# Side-chain swaps in a minibinder for a PIN domain nuclease

Our target was the PIN domain nuclease of a toxin-antitoxin system from Cytophagales.

Target sequence: MPLLLDTHALLWFIGGDNQLSAQARKLIEDPSNRVMVSTISLVEMTIKIKLNKLSLKKPLNEIYRDIRSAFIEVLPISPSHLIEYQNVPLYAEHRDPFDRLIIATAVVEKPEVISLDPKFQYYKDLVDIRW

Starting binder: SEKEKRAKMRELFKLHKQDAEDMRDDLKKWLAMLKKDLKAAAGDGEDSFLLEFMISNVQMGIAIFNVMIKITEKQIAAQ

Predicted complex (target, then binder):
């Protein structure tokens, strides 16, 4: 089953953080599942760390190393993702460009999206969201 | 009315465009800082590699945001 992690789900998994639900952890740890994170989430992480809006439990280079060791695929942004971005509905309550590109990616790749973010529920008719 | 709905959507796309432009401009600022840090770290192996990797990711982010801004401009014009 293809899984796409949002930034917080990734960091909570790598960090062993209990904020990751038991269900989400079980899905990510199942070797039959293809676990992915978007390149755009790595860009978001870099910005938020520099702005002190995201705190890491370990250095960034260790995070990247752990992603590879956990067999989490870093999915590049493709032309198909950008084409689909045009079709993502725009809500006054959710304008975040990072998140809207993640939604576009999920429409194209058709994964289960692993996210606790309640604003992703605006897109529940487009993508499957698990927690 | 239909005219009113389209005007509201146009304004929402304009706000979204501004959000994307602000994030792109933040990326440009961080790119400049990362490049300055890389020059200061010249020859220090592991620090240079991480900085080069971060610079590459930020450059890609800027390109992606430029495309998303262009898409949003077309969406504004279509309203």
């Amino acid at each position: 089953m293809p899984l796409l992690l949002d930034t917080h789900a990734l960091l909570w998994f790598i960090g062993g953080d209990n904020q990751l639900s038991a269900q989400a952890r079980k899905l990510i740890e199942d070797p039959s599942n293809r676990v992915m994170v978007s390149t755009i989430s790595l860009v978001e992480m870099t910005i938020k760390i520099k702005l002190n809006k995201l705190s890491l439990k370990k250095p960034l280079n260790e995070i990247y190393r752990d992603i590879r060791s956990a067999f989490i695929e870093v999915l590049p942004i493709s032309p198909s993702h950008l084409i689909e971005y045009q079709n993502v509905p725009l809500y006054a309550e959710h304008r975040d460009p990072f998140d809207r590109l993640i939604i576009a990616t999920a429409v194209v790749e058709k994964p289960e999206v692993i996210s606790l973010d309640p604003k992703f529920q605006y897109y529940k008719d487009l993508v499957d969201i698990r927690w | 009315s239909e005219k009113e709905k389209r005007a509201k959507m146009r304004e929402l796309f304009k706000l979204h465009k501004q959000d994307a432009e602000d994030m792109r401009d933040d990326l440009k600022k961080w790119l400049a800082m990362l490049k300055k840090d890389l020059k200061a770290a010249a020859g220090d192996g592991e620090d240079s590699f991480l900085l080069e990797f971060m610079i590459s990711n930020v450059q890609m982010g800027i390109a992606i945001f430029n495309v998303m801004i262009k898409i949003t401009e077309k969406q504004i014009a279509a309203q």

Every structure and outcome here was a computed prediction, with no experiment behind it.

## L12F+F53I

We began with the starting binder as the reference, the design to beat. Its Leu12, on helix 1, nestled among the target's Leu90, Tyr91, Ala92 and Arg95, while Phe53, on helix 2, grazed target Tyr64.

Think of L12F+F53I as a downgrade to predicted binding. Phe12 kept only Leu90 and Ala92, and Ile53 still just brushed Tyr64. The ring perhaps fitted that target loop poorly, though either swap could have been responsible.

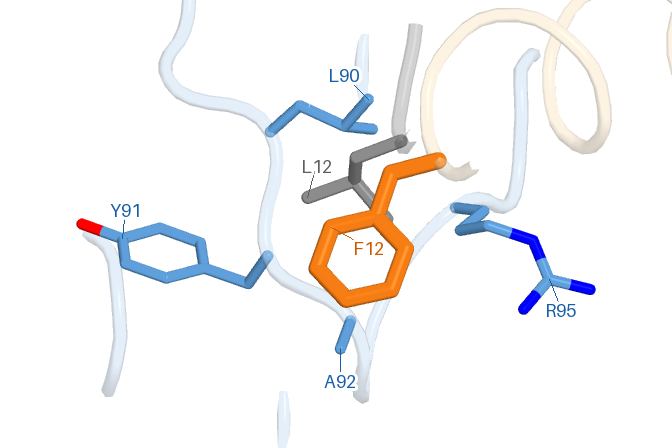
L12F, with the old side chain in gray, the new in orange, and target Leu90, Tyr91, Ala92 and Arg95 in blue. Each close-up shows one of several predicted models, with close polar atoms joined by dashes; some don't hold up in repeat predictions, and the text doesn't count them.

## N57S

The binder's Asn57, on helix 2, lightly touched target Thr39, Val43 and Tyr64.

Under N57S, the modelled interaction was disfavoured. Serine grazed only Val43, and binder Met68 lost target Leu101. I suspect the shorter side chain had too little reach.

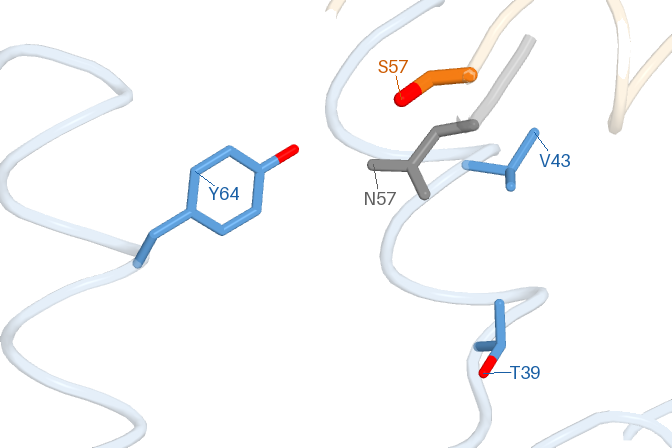
N57S beside target Thr39, Val43 and Tyr64.

## A20I+L50D

This candidate changed both helices. Ala20 rested against target Pro97, and Leu50 against target Asn61.

Here, please note, the binder was predicted to bind far better, and it became the reference. Ile20 stayed on Pro97, while Asp50 added a hydrogen bond to Asn61. Binder Phe49 and Phe53 also settled against Asn61, with Phe53 reaching target Leu60. A larger nonpolar surface on the proline and a polar partner for the amide could both have helped.

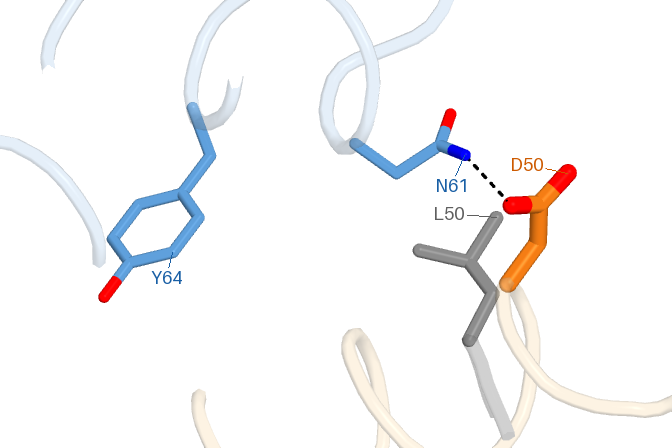
L50D beside target Asn61 and Tyr64.

## D50V

Next came a lone swap of that new Asp50, the hydrogen-bond partner of target Asn61.

Following D50V, the binder was expected to hold less tightly. Valine touched target Asn61 and Arg65 but could not make the bond, and the recent gains at binder Phe49 and Phe53 vanished. Those losses apparently outweighed new contacts, including a salt bridge from binder Glu46 to Arg65.

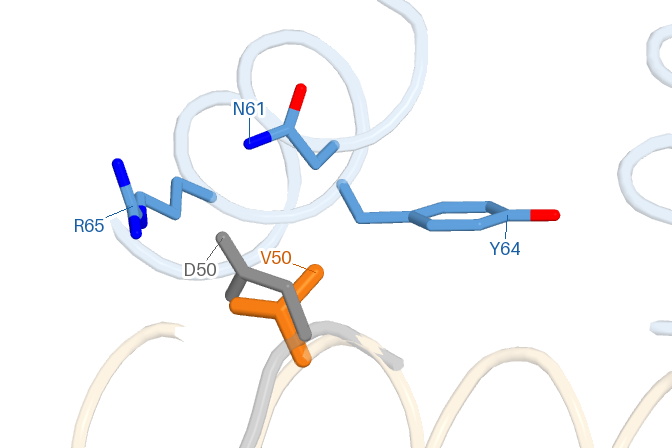
D50V near target Asn61, Tyr64 and Arg65, with the old binder laid onto the new pose.

## I64F

Further along helix 2, Ile64 sat against the target's hydrophobic Ile77 and Leu82.

Seemingly, the I64F candidate's computed affinity was far lower than the reference's. Phenylalanine kept both neighbours, but binder Asn57 lost a hydrogen bond to target Thr46. The bulky ring may have nudged the helix out of place.

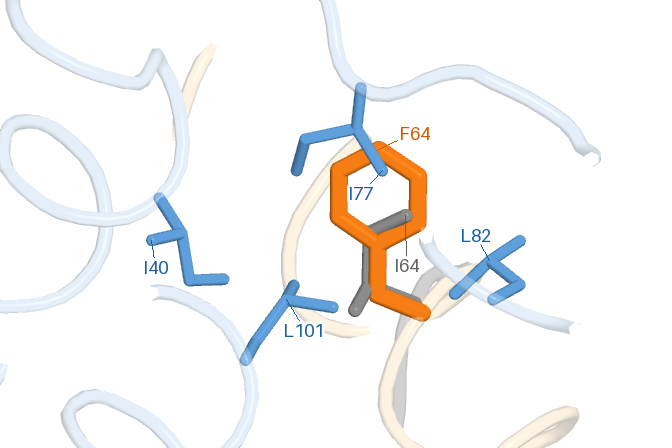
I64F among target Ile40, Ile77, Leu82 and Leu101.

## D19L+F49I+D50I

In the reference, Asp19 formed a salt bridge with target Arg95, while Phe49 leaned on target Asn61 and Asp50 hydrogen-bonded to it.

The way I see it, this trio was a large loss for predicted binding. Leu19 touched target Pro97 instead, Ile49 had no stable partner, and Ile50 met Asn61 without the bond. Binder Phe53 and Asn57 lost contacts too. Removing both carboxylates probably hurt, though I cannot divide the blame.

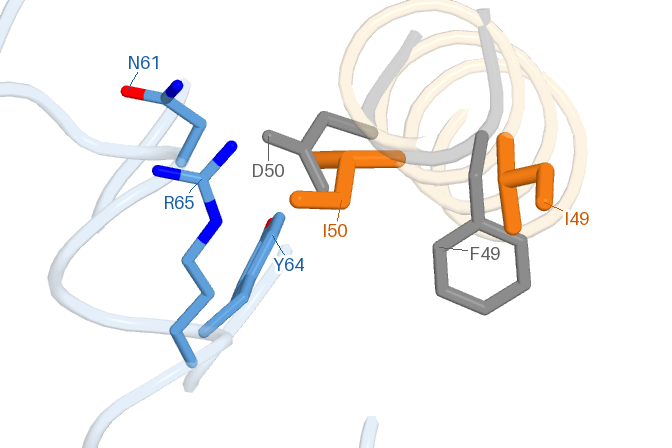
F49I+D50I near target Asn61, Tyr64 and Arg65, with the old binder laid onto the new pose.

## L15E

Back on helix 1, Leu15 only skimmed target Arg95.

Think of L15E as a neutral swap for predicted binding, which left the reference in place. Glu15 did form a salt bridge with Arg95. But binder Asp19 already paired with that arginine, so another acid may have had little to add.

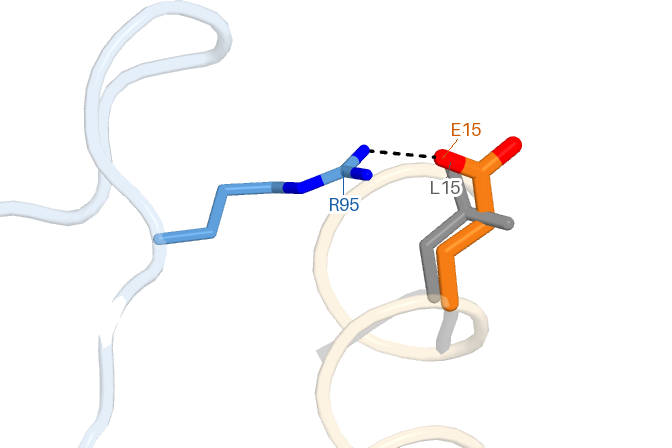
L15E beside target Arg95.

## M60W+I64V

On helix 2, Met60 lay against target Val43, and Ile64 against target Ile77 and Leu82.

Under M60W+I64V, the predicted interaction was disfavoured. Trp60 merely grazed Ile77, and Val64 lost Leu82. Binder Phe53 left target Leu60 and Asn61, and binder Asn57 lost its bond to target Thr46. Tryptophan may have been too bulky, although it was never tried alone.

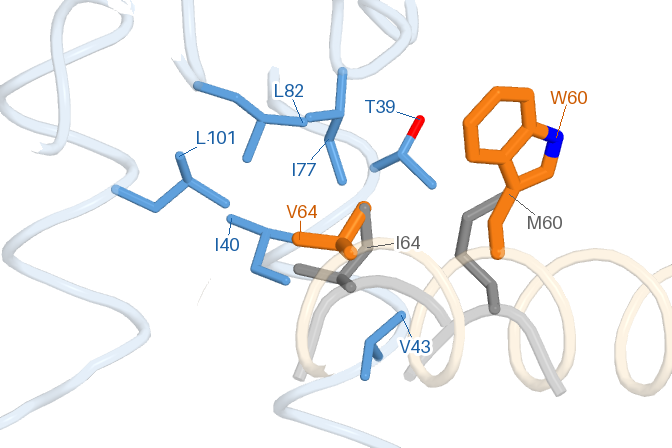
M60W+I64V among target Thr39, Val43, Ile77 and Leu82.

## W30L

The large Trp30, on helix 1, covered target Thr46 and Lys50.

With W30L in place, the modelled binder plausibly bound about the same, so the reference stood. Leucine kept both partners and added target Ile47, while binder Asp26 reached target Leu51 and Lys53. Losses on helix 2, including Asp50's hydrogen bond, may have cancelled those gains.

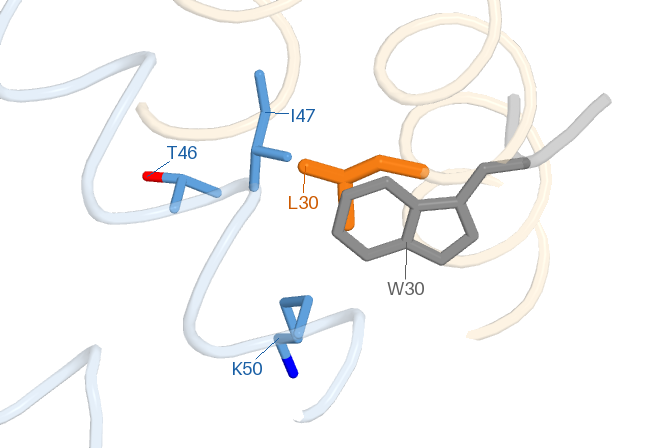
W30L beside target Thr46, Ile47 and Lys50.

## L15Y+M23Y+I64V

Before these swaps, binder Leu15 brushed target Arg95, Met23 lay across target Pro97 and Phe98, and Ile64 met target Ile77 and Leu82.

Following all three, the binder was predicted to hold about as tightly as the reference, which stayed. Tyr15 remained marginal, Tyr23 added target Ile47, and Val64 again lost Leu82. Either each swap mattered little or their effects balanced.

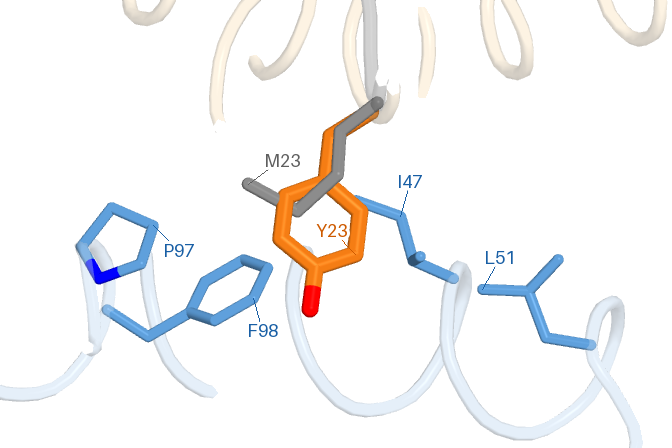
M23Y among target Ile47, Leu51, Pro97 and Phe98.

## F13Y+L27R+D50L

Here the binder's Phe13 touched target Leu90, Leu27 touched target Ile47, and Asp50 bonded to target Asn61.

This candidate's computed affinity was seemingly about the same, and it was not carried forward. The pose shifted: Tyr13 kept Leu90, Arg27 grazed target Phe98, and Leu50 found target Leu60 and Tyr64. That repacking may have compensated for the missing hydrogen bond.

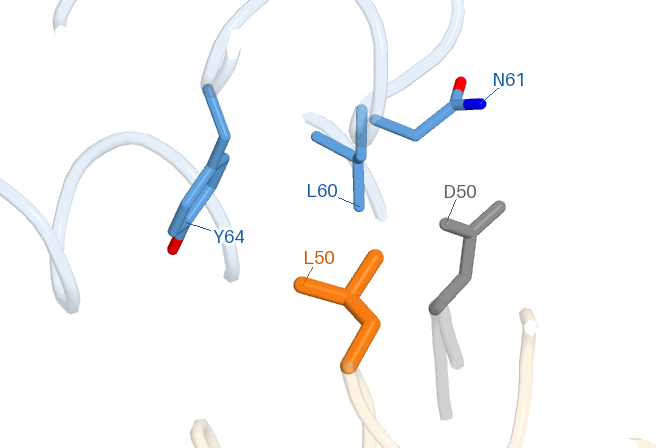
D50L beside target Leu60, Asn61 and Tyr64.

## W30V

The reference still had Trp30 against target Thr46 and Lys50, and this candidate put valine there.

As I see it, W30V was a gain for predicted binding, and it became the reference. Val30 tucked against target Ile47, Lys50 and Leu51. Binder Asp26 met Leu51 and formed a salt bridge with target Lys53, while binder Asp50 lost its hydrogen bond. Leucine had brought those same side effects, so valine's advantage may lie in its own fit against Leu51.

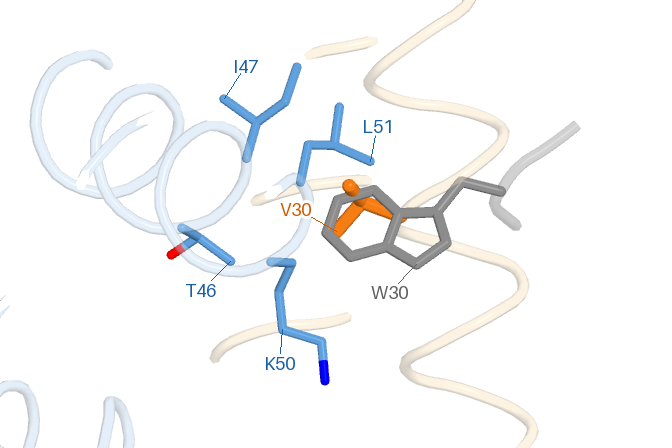
W30V among target Thr46, Ile47, Lys50 and Leu51.

## M23T+L27A+D47L

On helix 1, Met23 contacted target Pro97 and Phe98, and Leu27 contacted target Ile47. Asp47, on helix 2, had no lasting partner.

Think of this combination as an upgrade to predicted binding, and our new reference. Thr23 kept Phe98, Ala27 kept Ile47, and binder Leu47 reached target Asn61. Target Arg65 gained a salt bridge from binder Glu46 and contact with binder Asp50. Smaller side chains may have let the helices settle, or the new leucine may have helped; no candidate separated these effects.

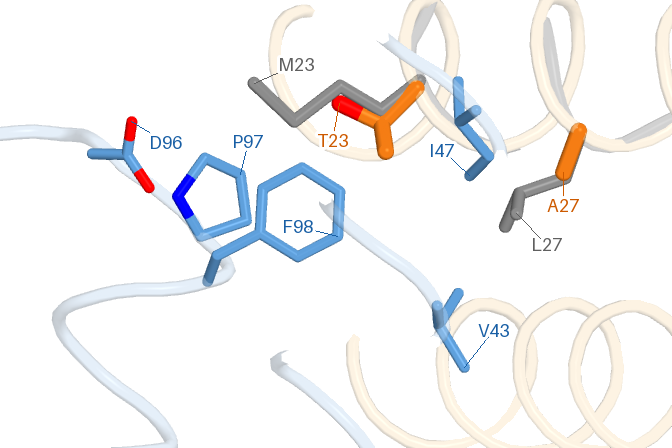
M23T+L27A near target Val43, Ile47, Pro97 and Phe98.

## M33L

Met33, on helix 1, rested along target Lys50.

Under M33L, the modelled interaction was essentially unaffected, and methionine stayed. Leucine only brushed target Lys50 and Leu51, which suggested that close packing here contributed little.

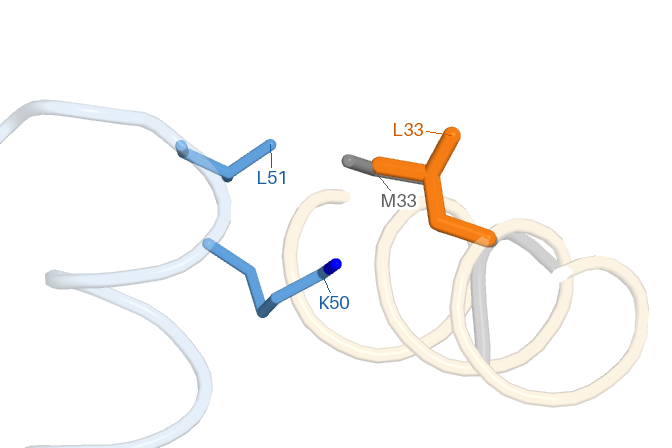
M33L beside target Lys50 and Leu51.

## D37E+D50A

Binder Asp37 formed a salt bridge with target Lys50. By now, binder Asp50 touched target Asn61 and paired with target Arg65 and Arg68.

Note that with D37E+D50A, predicted binding was about the same, so the reference held. Glu37 preserved its bridge, while Ala50 kept only the Asn61 contact. The contacts did not explain why losing both arginines cost so little.

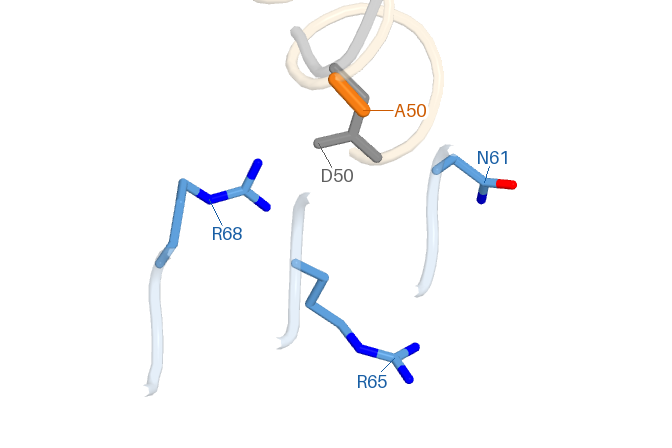
D50A beside target Asn61, Arg65 and Arg68.

## H16K

His16, on helix 1, hydrogen-bonded to the target's Tyr85, Arg100 and Arg95 backbone, and pressed against its Leu90, Pro97 and Arg100.

Following H16K, the binder was expected to bind about as tightly, and histidine stayed. Lysine touched Tyr85 and Leu90, lost the hydrogen bonds and put a positive charge near Arg100. Binder Leu12 and Asp19 shed contacts as well. None of that accounted for the tie.

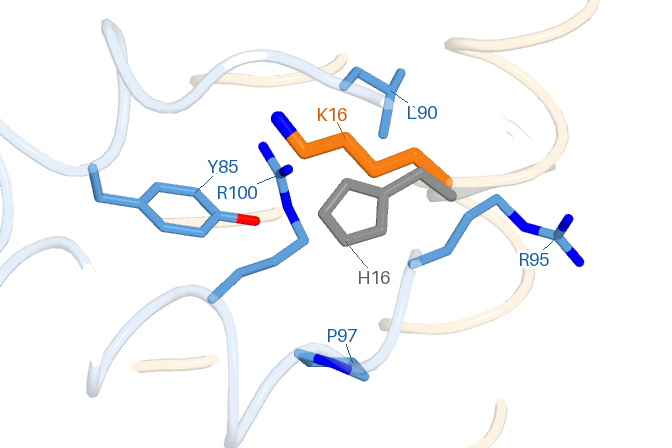
H16K among target Tyr85, Leu90, Arg95, Pro97 and Arg100.

## A20I+M23T+L27A+W30V+D47L+L50D

The best design overall carried these swaps and was predicted to bind far better than the start, with a confidently modelled interface.

Final sequence: SEKEKRAKMRELFKLHKQDIEDTRDDAKKVLAMLKKDLKAAAGDGELSFDLEFMISNVQMGIAIFNVMIKITEKQIAAQ

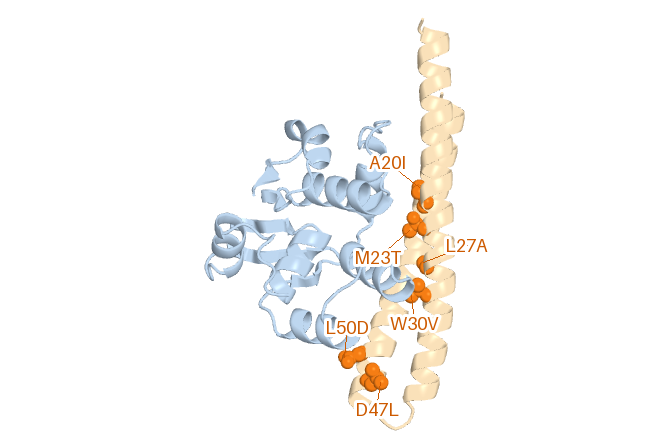
The final complex, with the target in pale blue, the binder in pale orange, and side chains that differ from the start as orange spheres.

So what did this target want? On helix 1, the predictions favoured leucine at 12 against the target's Leu90 loop, Asp19 opposite target Arg95, and Ile20 on target Pro97. They favoured compact residues at 23, 27 and 30, facing target Phe98, Ile47 and Leu51, though only Val30's benefit was isolated. Binder Asp26 and an acid at 37 met target Lys53 and Lys50.

On helix 2, they favoured asparagine over serine at 57 and isoleucine over phenylalanine at 64, beside a hydrophobic face of binder Phe65, Val67, Met68 and Ile71. Binder Glu46, Leu47 and Asp50 covered the target's Asn61, Arg65 and Arg68. Aspartate beat valine at 50, yet was replaceable in some combinations.

The predictions argued against an aromatic ring at 64 and, less certainly, against extra bulk at 12 or 60 and removing the acids at 19 and 50 together. They also showed that contacts alone could mislead: neither an added salt bridge at 15 nor lost hydrogen bonds at 16 appreciably changed predicted binding.